# Antibody contacts with a NifU C-terminal domain protein

The target is the NIF system FeS cluster assembly NifU C-terminal domain-containing protein from Candidatus Babeliales.

Target sequence: MGLVDNNQLLVQVRQELEQMQPYVQSHGGEIELVCVKDYNVVIRLKGACDTCPLSFYTVTFGLEQRLQKTINPAIRIIVED

Starting antibody Fv, with each chain numbered sequentially: VH: QVQLQESGPGLVKPSETLSVTCTVSGGSISSRDYFWGWIRQPPGKGLEWIGSILVGEKPKYNPSLKSRVTISVDTSKNQFSLKLSSVTAADTAVYYCARMGVKDEEDGIPILIPVFSHWGQGTLVTVSS VL: DIQMTQSPSTLSASVGDSVTITCRASQSISNNLAWYQQKPGKAPKLLIYKASTLYSGVPSRFSGSGSGTEFTLTISSLQPDDFATYYCQQYYSWPATFGQGTKLEIK

Backbone model:
Amino acid sequence: MGLVDNNQLLVQVRQELEQMQPYVQSHGGEIELVCVKDYNVVIRLKGACDTCPLSFYTVTFGLEQRLQKTINPAIRIIVED
Amino acid sequence: QVQLQESGPGLVKPSETLSVTCTVSGGSISSRDYFWGWIRQPPGKGLEWIGSILVGEKPKYNPSLKSRVTISVDTSKNQFSLKLSSVTAADTAVYYCARMGVKDEEDGIPILIPVFSHWGQGTLVTVSS
Amino acid sequence: DIQMTQSPSTLSASVGDSVTITCRASQSISNNLAWYQQKPGKAPKLLIYKASTLYSGVPSRFSGSGSGTEFTLTISSLQPDDFATYYCQQYYSWPATFGQGTKLEIK
């Protein structure tokens, strides 16, 4: 299928985010999904993710890698302030 | 194998802007697999992290320098650059560009360890009248 | 900022010796510590990350240990190539900070 279905993409992204939340929360952080527009997944980082390099890079790199492999390789993570 | 090379003027006058460019070869700066950073070392002294950037994202800067520093990318030339404004003699240092990131895994989750695995050879920038 | 303090500042040793370099953090950094080797006129070279994991291509005579606030780099059976300055670096909190360095000199 060549068209982007934003509702289907949002559901898939939310599912993958929830699988990552326990890891992030065990390190004192939290990921908030802001929106999905085209293949841009906009998130906000809270707690330790906002202040800790390892948490920040793990969420941005690790989540992007996971979403690209499981959903669509065009996905990009955008971190909102 | 990725290689990094710094270039720029080796002498900058006080109050002016220091500028260094890093040219990356053997890999693409547009890849979002790694971050790209700047570190400096005053002669005979230790290392200071300046900042790092991922293509498409805002840079992260050392708070001690944030008001004076800009890191930018030029994907068409496979380069990233450092500008440091209002320099003084205290900014005299060897400036290194580096690739940041070692890929690893924790509990089945991909992680990126934010350490500097590949470095340019460094360029000395002297701030002097 | 998290201050990283290395000791000793200078260490003299002979080829074949084993040496230990210490790095102390001003607050707990878990295992978020890296070690670098730097020779005069050269860029630093990554040796260890996550306190104890050897980076690819680093000889096994290098080892790291520690967690929290106290970390060590041990070099067993020193080779001539090992005489250099060593830096620790924390990546637990921005800004990334380095120790002041430990110079390992030939006796």

All structures and binding changes here are computed rather than measured, and reflect how a structure prediction model rates each variant's interface.

## Light CDR3 and nearby heavy loops

The first step swaps light serine 93 to asparagine, and predicted binding is essentially unchanged. Both small polar side chains only graze target Thr51 and Pro53 from light CDR3. Neighbouring light Trp94 loses its packing on target Cys52, at no evident cost. The starting design remains the parent sequence, the best so far and the basis for the next swap.

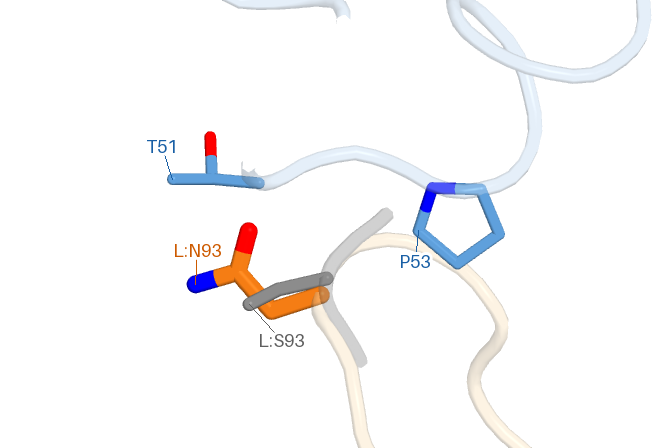
Light serine 93 to asparagine beside target Thr51 and Pro53, with the old side chain gray, the new one orange and target residues blue. These views use one predicted model apiece and draw its polar contacts as dashes; the description keeps to bonds found in a majority of the models.

Changing light tyrosine 91 to valine also leaves predicted binding about the same. The ring hardly reaches target Pro53 and Leu54, so a smaller side chain probably gives up little. Target Phe56 exchanges light Trp94 for heavy Phe35 as a packing partner. The swap is not kept.

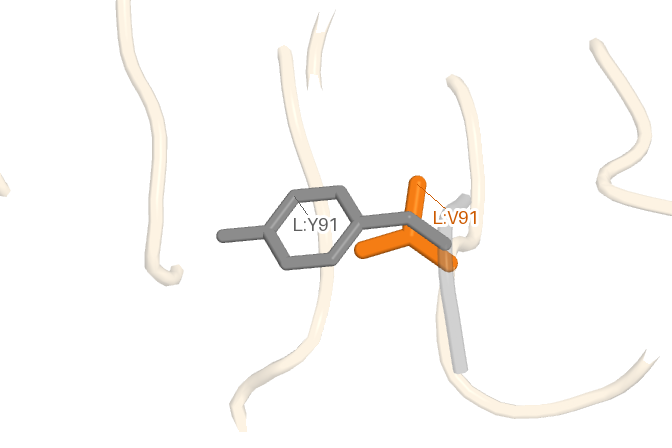
Light tyrosine 91 to valine, with no target residue near enough to be drawn.

With heavy leucine 112 to asparagine, in CDR3, the modelled interaction gets weaker. Leucine packs against Phe61 on a target helix, whereas the asparagine variant yields no reliable bound structure. A polar amide is likely a poor replacement for hydrocarbon against this aromatic ring, and the parent sequence retains leucine.

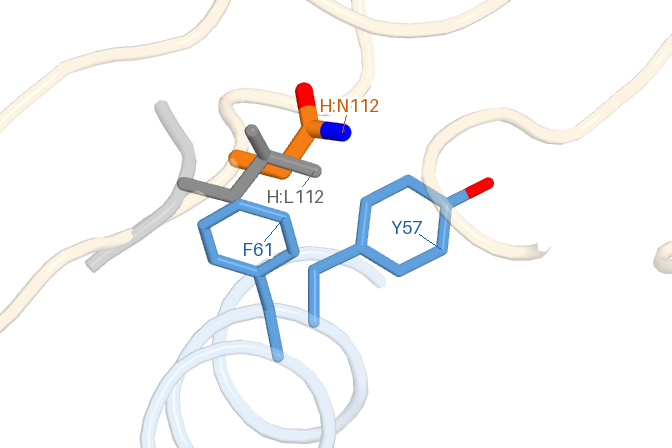
Heavy leucine 112 to asparagine, near target Tyr57 and Phe61.

The next step pairs light serine 93 to tryptophan with light tryptophan 94 to lysine, and predicted affinity holds roughly level. Light Trp94 covers target Thr51, Cys52, Pro53, Phe56 and Tyr57; lysine keeps only Thr51 and Pro53, and the new Trp93 stays peripheral.

Gains elsewhere may compensate: heavy Phe35 packs on target Phe56, heavy Ile109 reaches target Met20, and heavy Lys60 forms a salt bridge with target Asp81. Neither swap is retained.

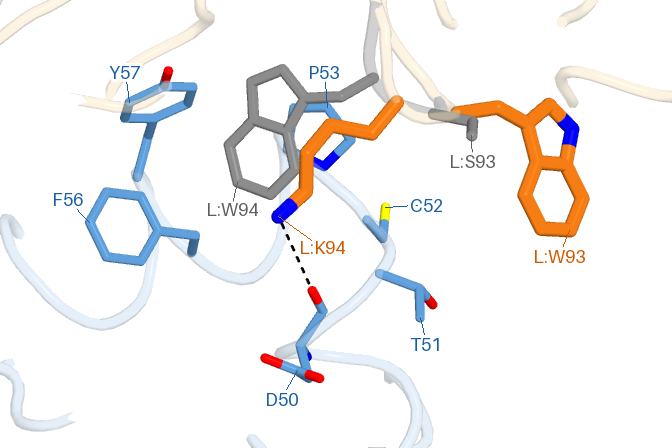
Light serine 93 to tryptophan and tryptophan 94 to lysine, with target Asp50 to Pro53, Phe56 and Tyr57.

Swapping heavy aspartate 33 to phenylalanine, in CDR1, makes little difference to predicted binding. Aspartate skims target Phe61 and Gln65, while the ring settles against Thr60, Phe61 and Glu64. However, heavy Lys60, heavy Met100 and light Trp94 lose packing on target Phe56, Tyr57 and Thr51, respectively. The gains and losses may cancel, and aspartate stays.

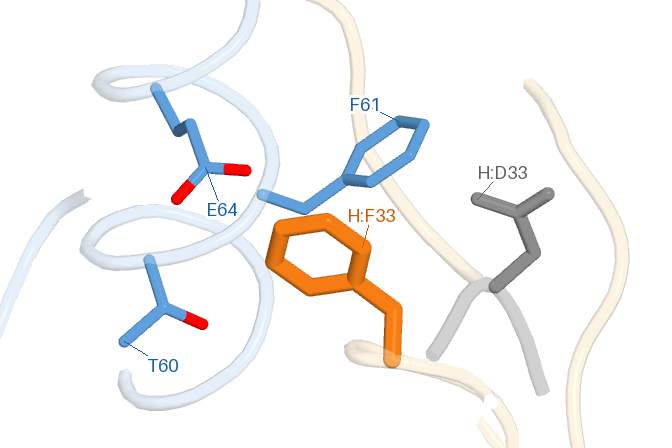
Heavy aspartate 33 to phenylalanine, with the old binder laid onto the new pose beside target Thr60, Phe61 and Glu64.

Light tyrosine 92 to asparagine, together with light alanine 96 to glutamine, is expected to enhance affinity. Light position 92 remains at the fringe, near target Cys52 and Pro53. Light Ala96 has no stable target contact, but the longer glutamine packs on Pro53, and heavy Phe35 picks up target Thr60.

Glutamine's reach is a plausible explanation, although the paired change cannot assign credit. Both swaps enter the parent sequence.

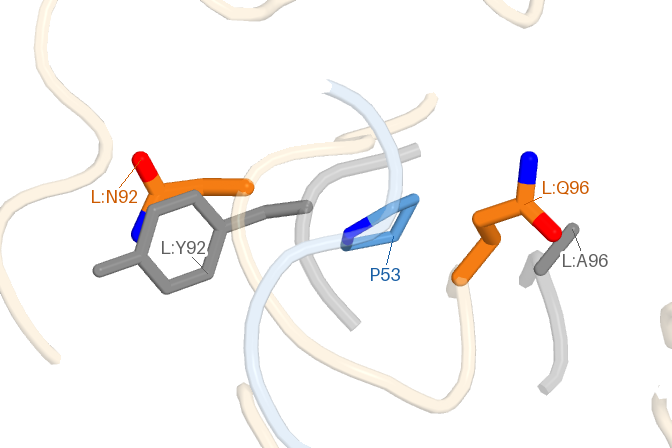
Light tyrosine 92 to asparagine and alanine 96 to glutamine, with target Pro53.

## Heavy CDR2 at target Phe56 and Tyr57

Heavy serine 52 to threonine has no appreciable effect on predicted binding. Serine hydrogen-bonds to target Tyr57, while threonine, with its extra methyl group, packs against it instead. Either contact appears adequate here, and the parent sequence keeps serine.

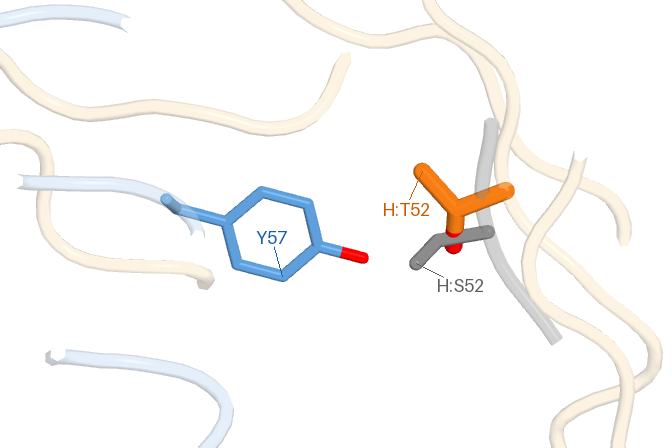
Heavy serine 52 to threonine, next to target Tyr57.

When the swap is heavy lysine 60 to histidine, the modelled interaction is about as strong as before. Both the hydrocarbon stem of lysine and the histidine ring pack on target Phe56, suggesting that this contact needs surface more than a full positive charge. Lysine remains.

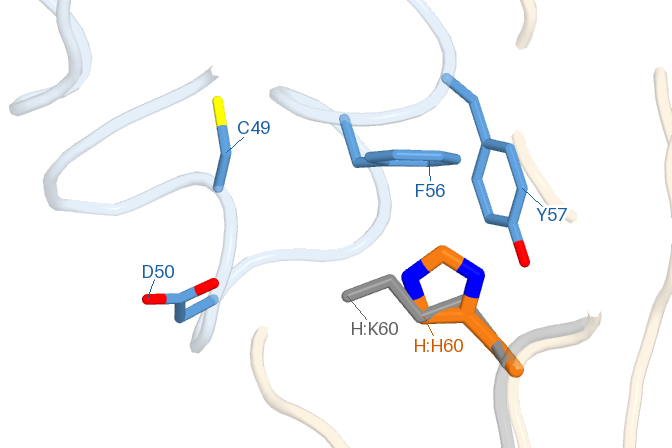
Heavy lysine 60 to histidine, near target Cys49, Asp50, Phe56 and Tyr57.

## Heavy CDR3 and its neighbours along the helix

Heavy proline 114 to threonine makes a far poorer predicted binder. Proline nestles against target Pro53, Leu54 and Tyr57; with threonine, the complex cannot be modelled with confidence. Proline supplies a compact nonpolar ring and restricts the backbone, so the swap may disturb both the packing and the shape of CDR3. It is discarded.

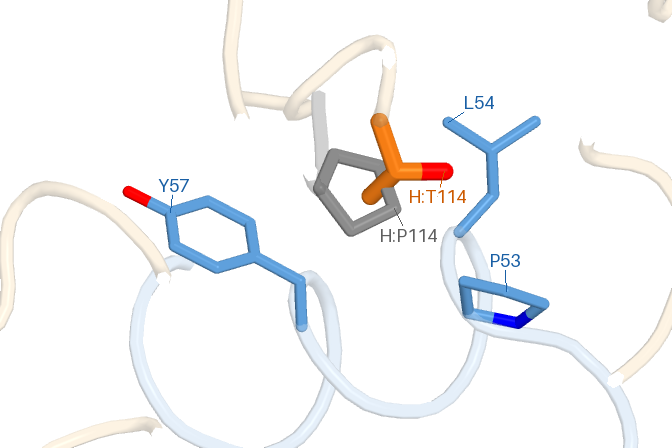
Heavy proline 114 to threonine, facing target Pro53, Leu54 and Tyr57.

Combining heavy isoleucine 111 to methionine with light tyrosine 91 to arginine is expected to reduce affinity. Methionine preserves the packing on target Thr58 and adds Leu54, and heavy Leu112 gains a backbone hydrogen bond to Thr58. Light Arg91 only brushes target Pro53 and Leu54, while light Trp94 loses target Cys52.

These contacts do not readily explain the decline. A charge near nonpolar Leu54 could be unfavorable, but neither swap is tested alone, and both are dropped.

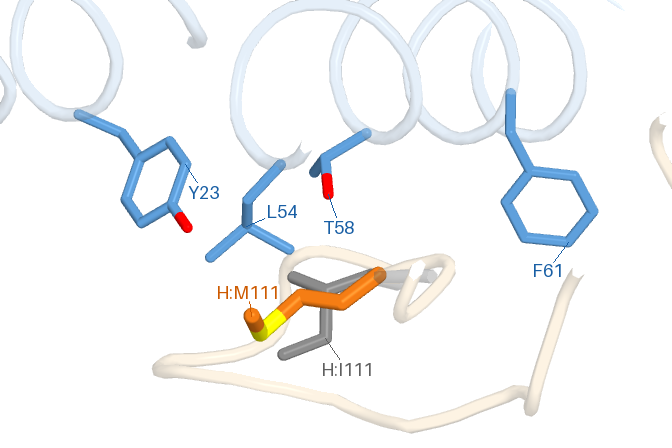
Heavy isoleucine 111 to methionine, among target Tyr23, Leu54, Thr58 and Phe61.

Heavy aspartate 33 to asparagine plus light asparagine 92 to aspartate leaves predicted binding much as it was. These swaps alter charge while preserving shape. Heavy position 33 stays marginal to target Phe61 and Gln65, as does light position 92 to target Thr51, Cys52 and Pro53. Light Tyr91 gains packing on target Leu54, but the pair is not adopted.

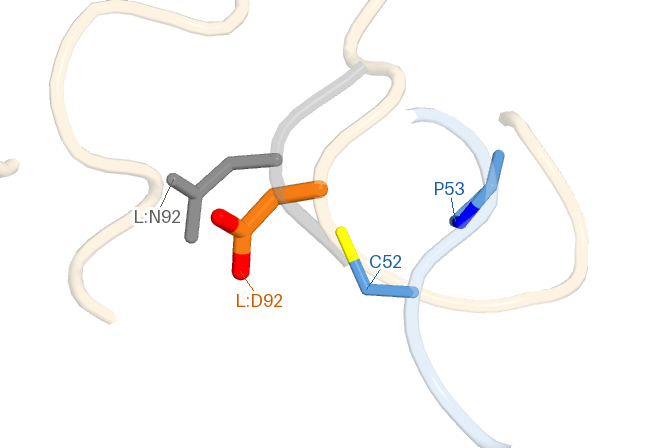
Light asparagine 92 to aspartate, beside target Cys52 and Pro53.

Predicted affinity also stays about level with heavy lysine 103 to arginine. Both long, positively charged side chains lie against target Phe61, and the guanidinium group adds no new partner. The parent sequence keeps lysine.

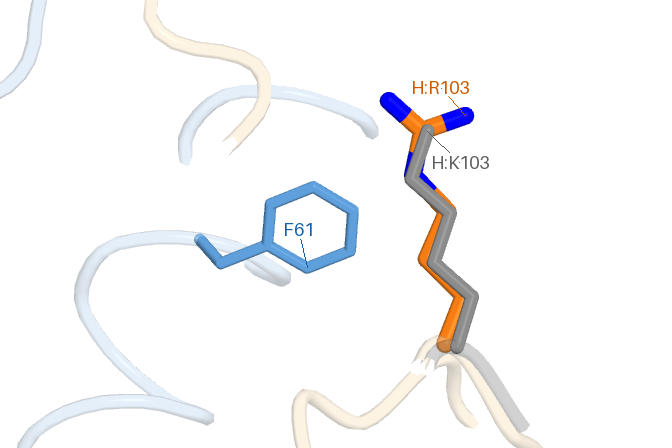
Heavy lysine 103 to arginine, against target Phe61.

With heavy isoleucine 111 to arginine, predicted binding is improved. Arginine's hydrocarbon stem can stand in for isoleucine, and packing on target Thr58 persists. The differences lie elsewhere: heavy Glu106 hydrogen-bonds to target His27, heavy Asp107 packs on target Tyr23, and light Tyr91 packs on target Leu54, while heavy Phe35 loses target Thr60.

Arginine may help indirectly by positioning the acidic stretch of CDR3. It joins the parent sequence.

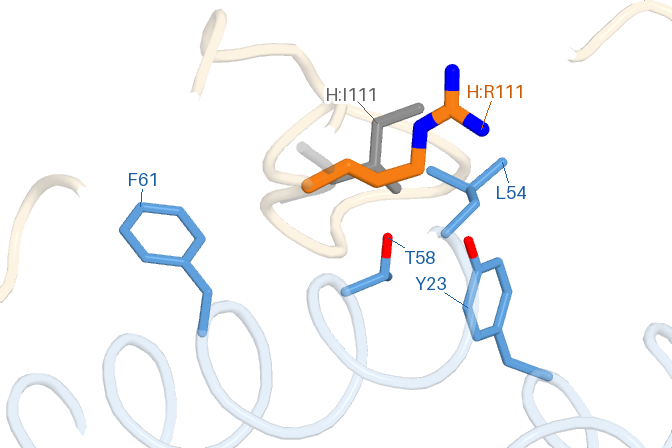
Heavy isoleucine 111 to arginine, with target Tyr23, Leu54, Thr58 and Phe61.

## The target strand and the adjoining helix

The step combining heavy glutamate 57 to threonine with light asparagine 92 to tyrosine leaves predicted binding roughly unchanged. Glutamate, in heavy CDR2, packs on Ile78 of a target strand; the shorter threonine merely grazes Ile77. The restored light Tyr92 is as peripheral as asparagine.

This hints that light Gln96 drives the earlier gain, though the accompanying heavy swap prevents a clean comparison. Neither change is kept.

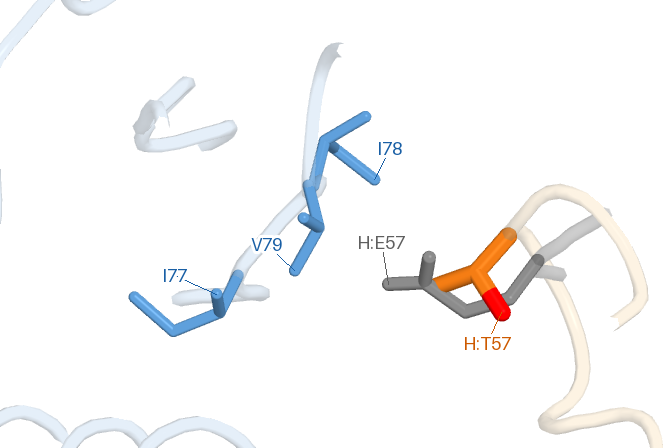
Heavy glutamate 57 to threonine, beside target Ile77, Ile78 and Val79.

Heavy glutamate 57 to leucine gives a better predicted binder. Leucine holds the contact with target Ile78 and extends it to Val79. This nonpolar patch probably prefers hydrocarbon to a carboxylate, and threonine may be too short to benefit. Leucine is carried forward.

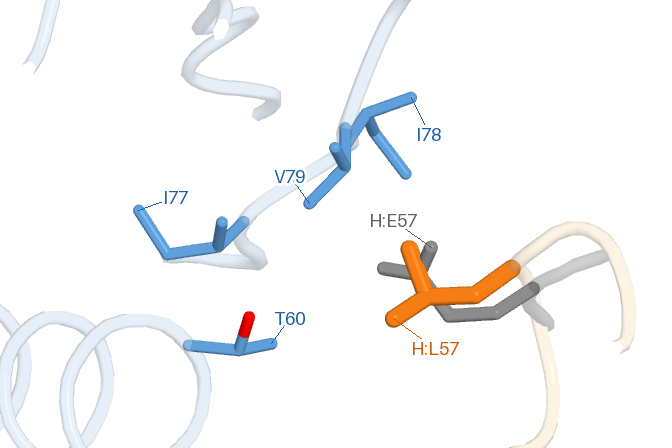
Heavy glutamate 57 to leucine, with target Thr60, Ile77, Ile78 and Val79.

On swapping heavy arginine 111 to isoleucine, the modelled interaction gets weaker. Target Thr58 remains in contact, but the hydrogen bond between heavy Glu106 and target His27 disappears. This reversal supports arginine's value in a second background and fits an indirect effect on the loop. Arginine stays.

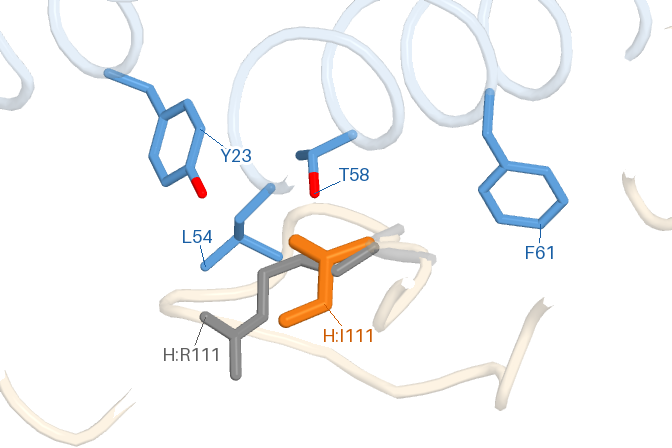
Heavy arginine 111 to isoleucine, near target Tyr23, Leu54, Thr58 and Phe61.

Heavy methionine 100 to aspartate, at the base of CDR3, is expected to enhance affinity. Methionine only packs on target Tyr57, whereas aspartate both packs and hydrogen-bonds; a carboxylate is a good acceptor for a tyrosine hydroxyl.

Heavy Leu112 now also packs on Tyr57, heavy Phe35 meets target Phe56, and light Trp94 forms a backbone-to-backbone hydrogen bond with target Thr51, although light Tyr91 loses target Leu54. The new bond to Tyr57 may seat the surrounding loops better. Aspartate enters the parent sequence.

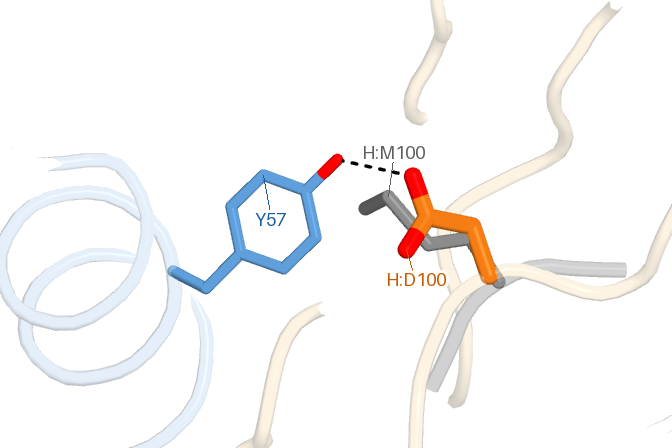
Heavy methionine 100 to aspartate, next to target Tyr57.

Light serine 93 to glycine produces no notable change in predicted binding. Glycine, like serine, sits at the margin of target Thr51 and Pro53, so removing the side chain seems to sacrifice little. Serine is retained.

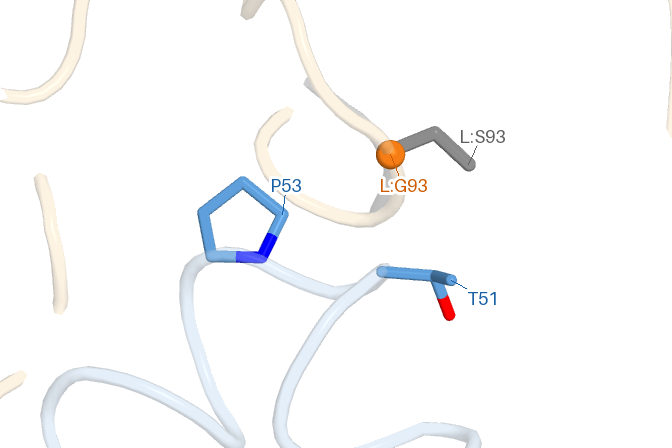
Light serine 93 to glycine, beside target Thr51 and Pro53.

## The interface as a whole

The best design carries heavy Leu57, Asp100 and Arg111 with light Asn92 and Gln96. It is a far better predicted binder than the start, and its interface is modelled with confidence.

Final sequence: VH: QVQLQESGPGLVKPSETLSVTCTVSGGSISSRDYFWGWIRQPPGKGLEWIGSILVGLKPKYNPSLKSRVTISVDTSKNQFSLKLSSVTAADTAVYYCARDGVKDEEDGIPRLIPVFSHWGQGTLVTVSS VL: DIQMTQSPSTLSASVGDSVTITCRASQSISNNLAWYQQKPGKAPKLLIYKASTLYSGVPSRFSGSGSGTEFTLTISSLQPDDFATYYCQQYNSWPQTFGQGTKLEIK

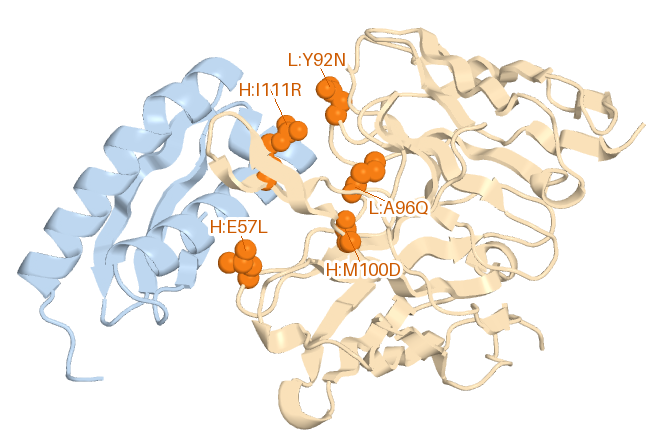
The whole final complex, with the target pale blue, the binder pale orange and side chains that differ from the start as orange spheres.

The predictions favor nonpolar packing along the target helix from Pro53 to Phe61, particularly through heavy Pro114 and Leu112. Within that surface, target Tyr57 suits a hydrogen-bond acceptor at heavy position 100. The target strand at Ile78 and Val79 suits a hydrophobic side chain with leucine's reach at heavy position 57. Near target Thr58, heavy Arg111 is preferred to isoleucine, though the reason is uncertain: the associated bond to target His27 is absent from the final model.

Light Gln96, introduced with Asn92, adds packing on target Pro53 beside the broad contact of light Trp94. Salt bridges join heavy Arg32 to target Glu64 and heavy Lys58 to target Asp81, but their importance is untested.

Light position 93 tolerates varied side chains, and the conservative swaps at heavy positions 52, 60 and 103 offer no predicted gain. The clearest changes to avoid are small polar replacements for heavy Leu112 and especially Pro114, along with the combination of heavy Met111 and light Arg91.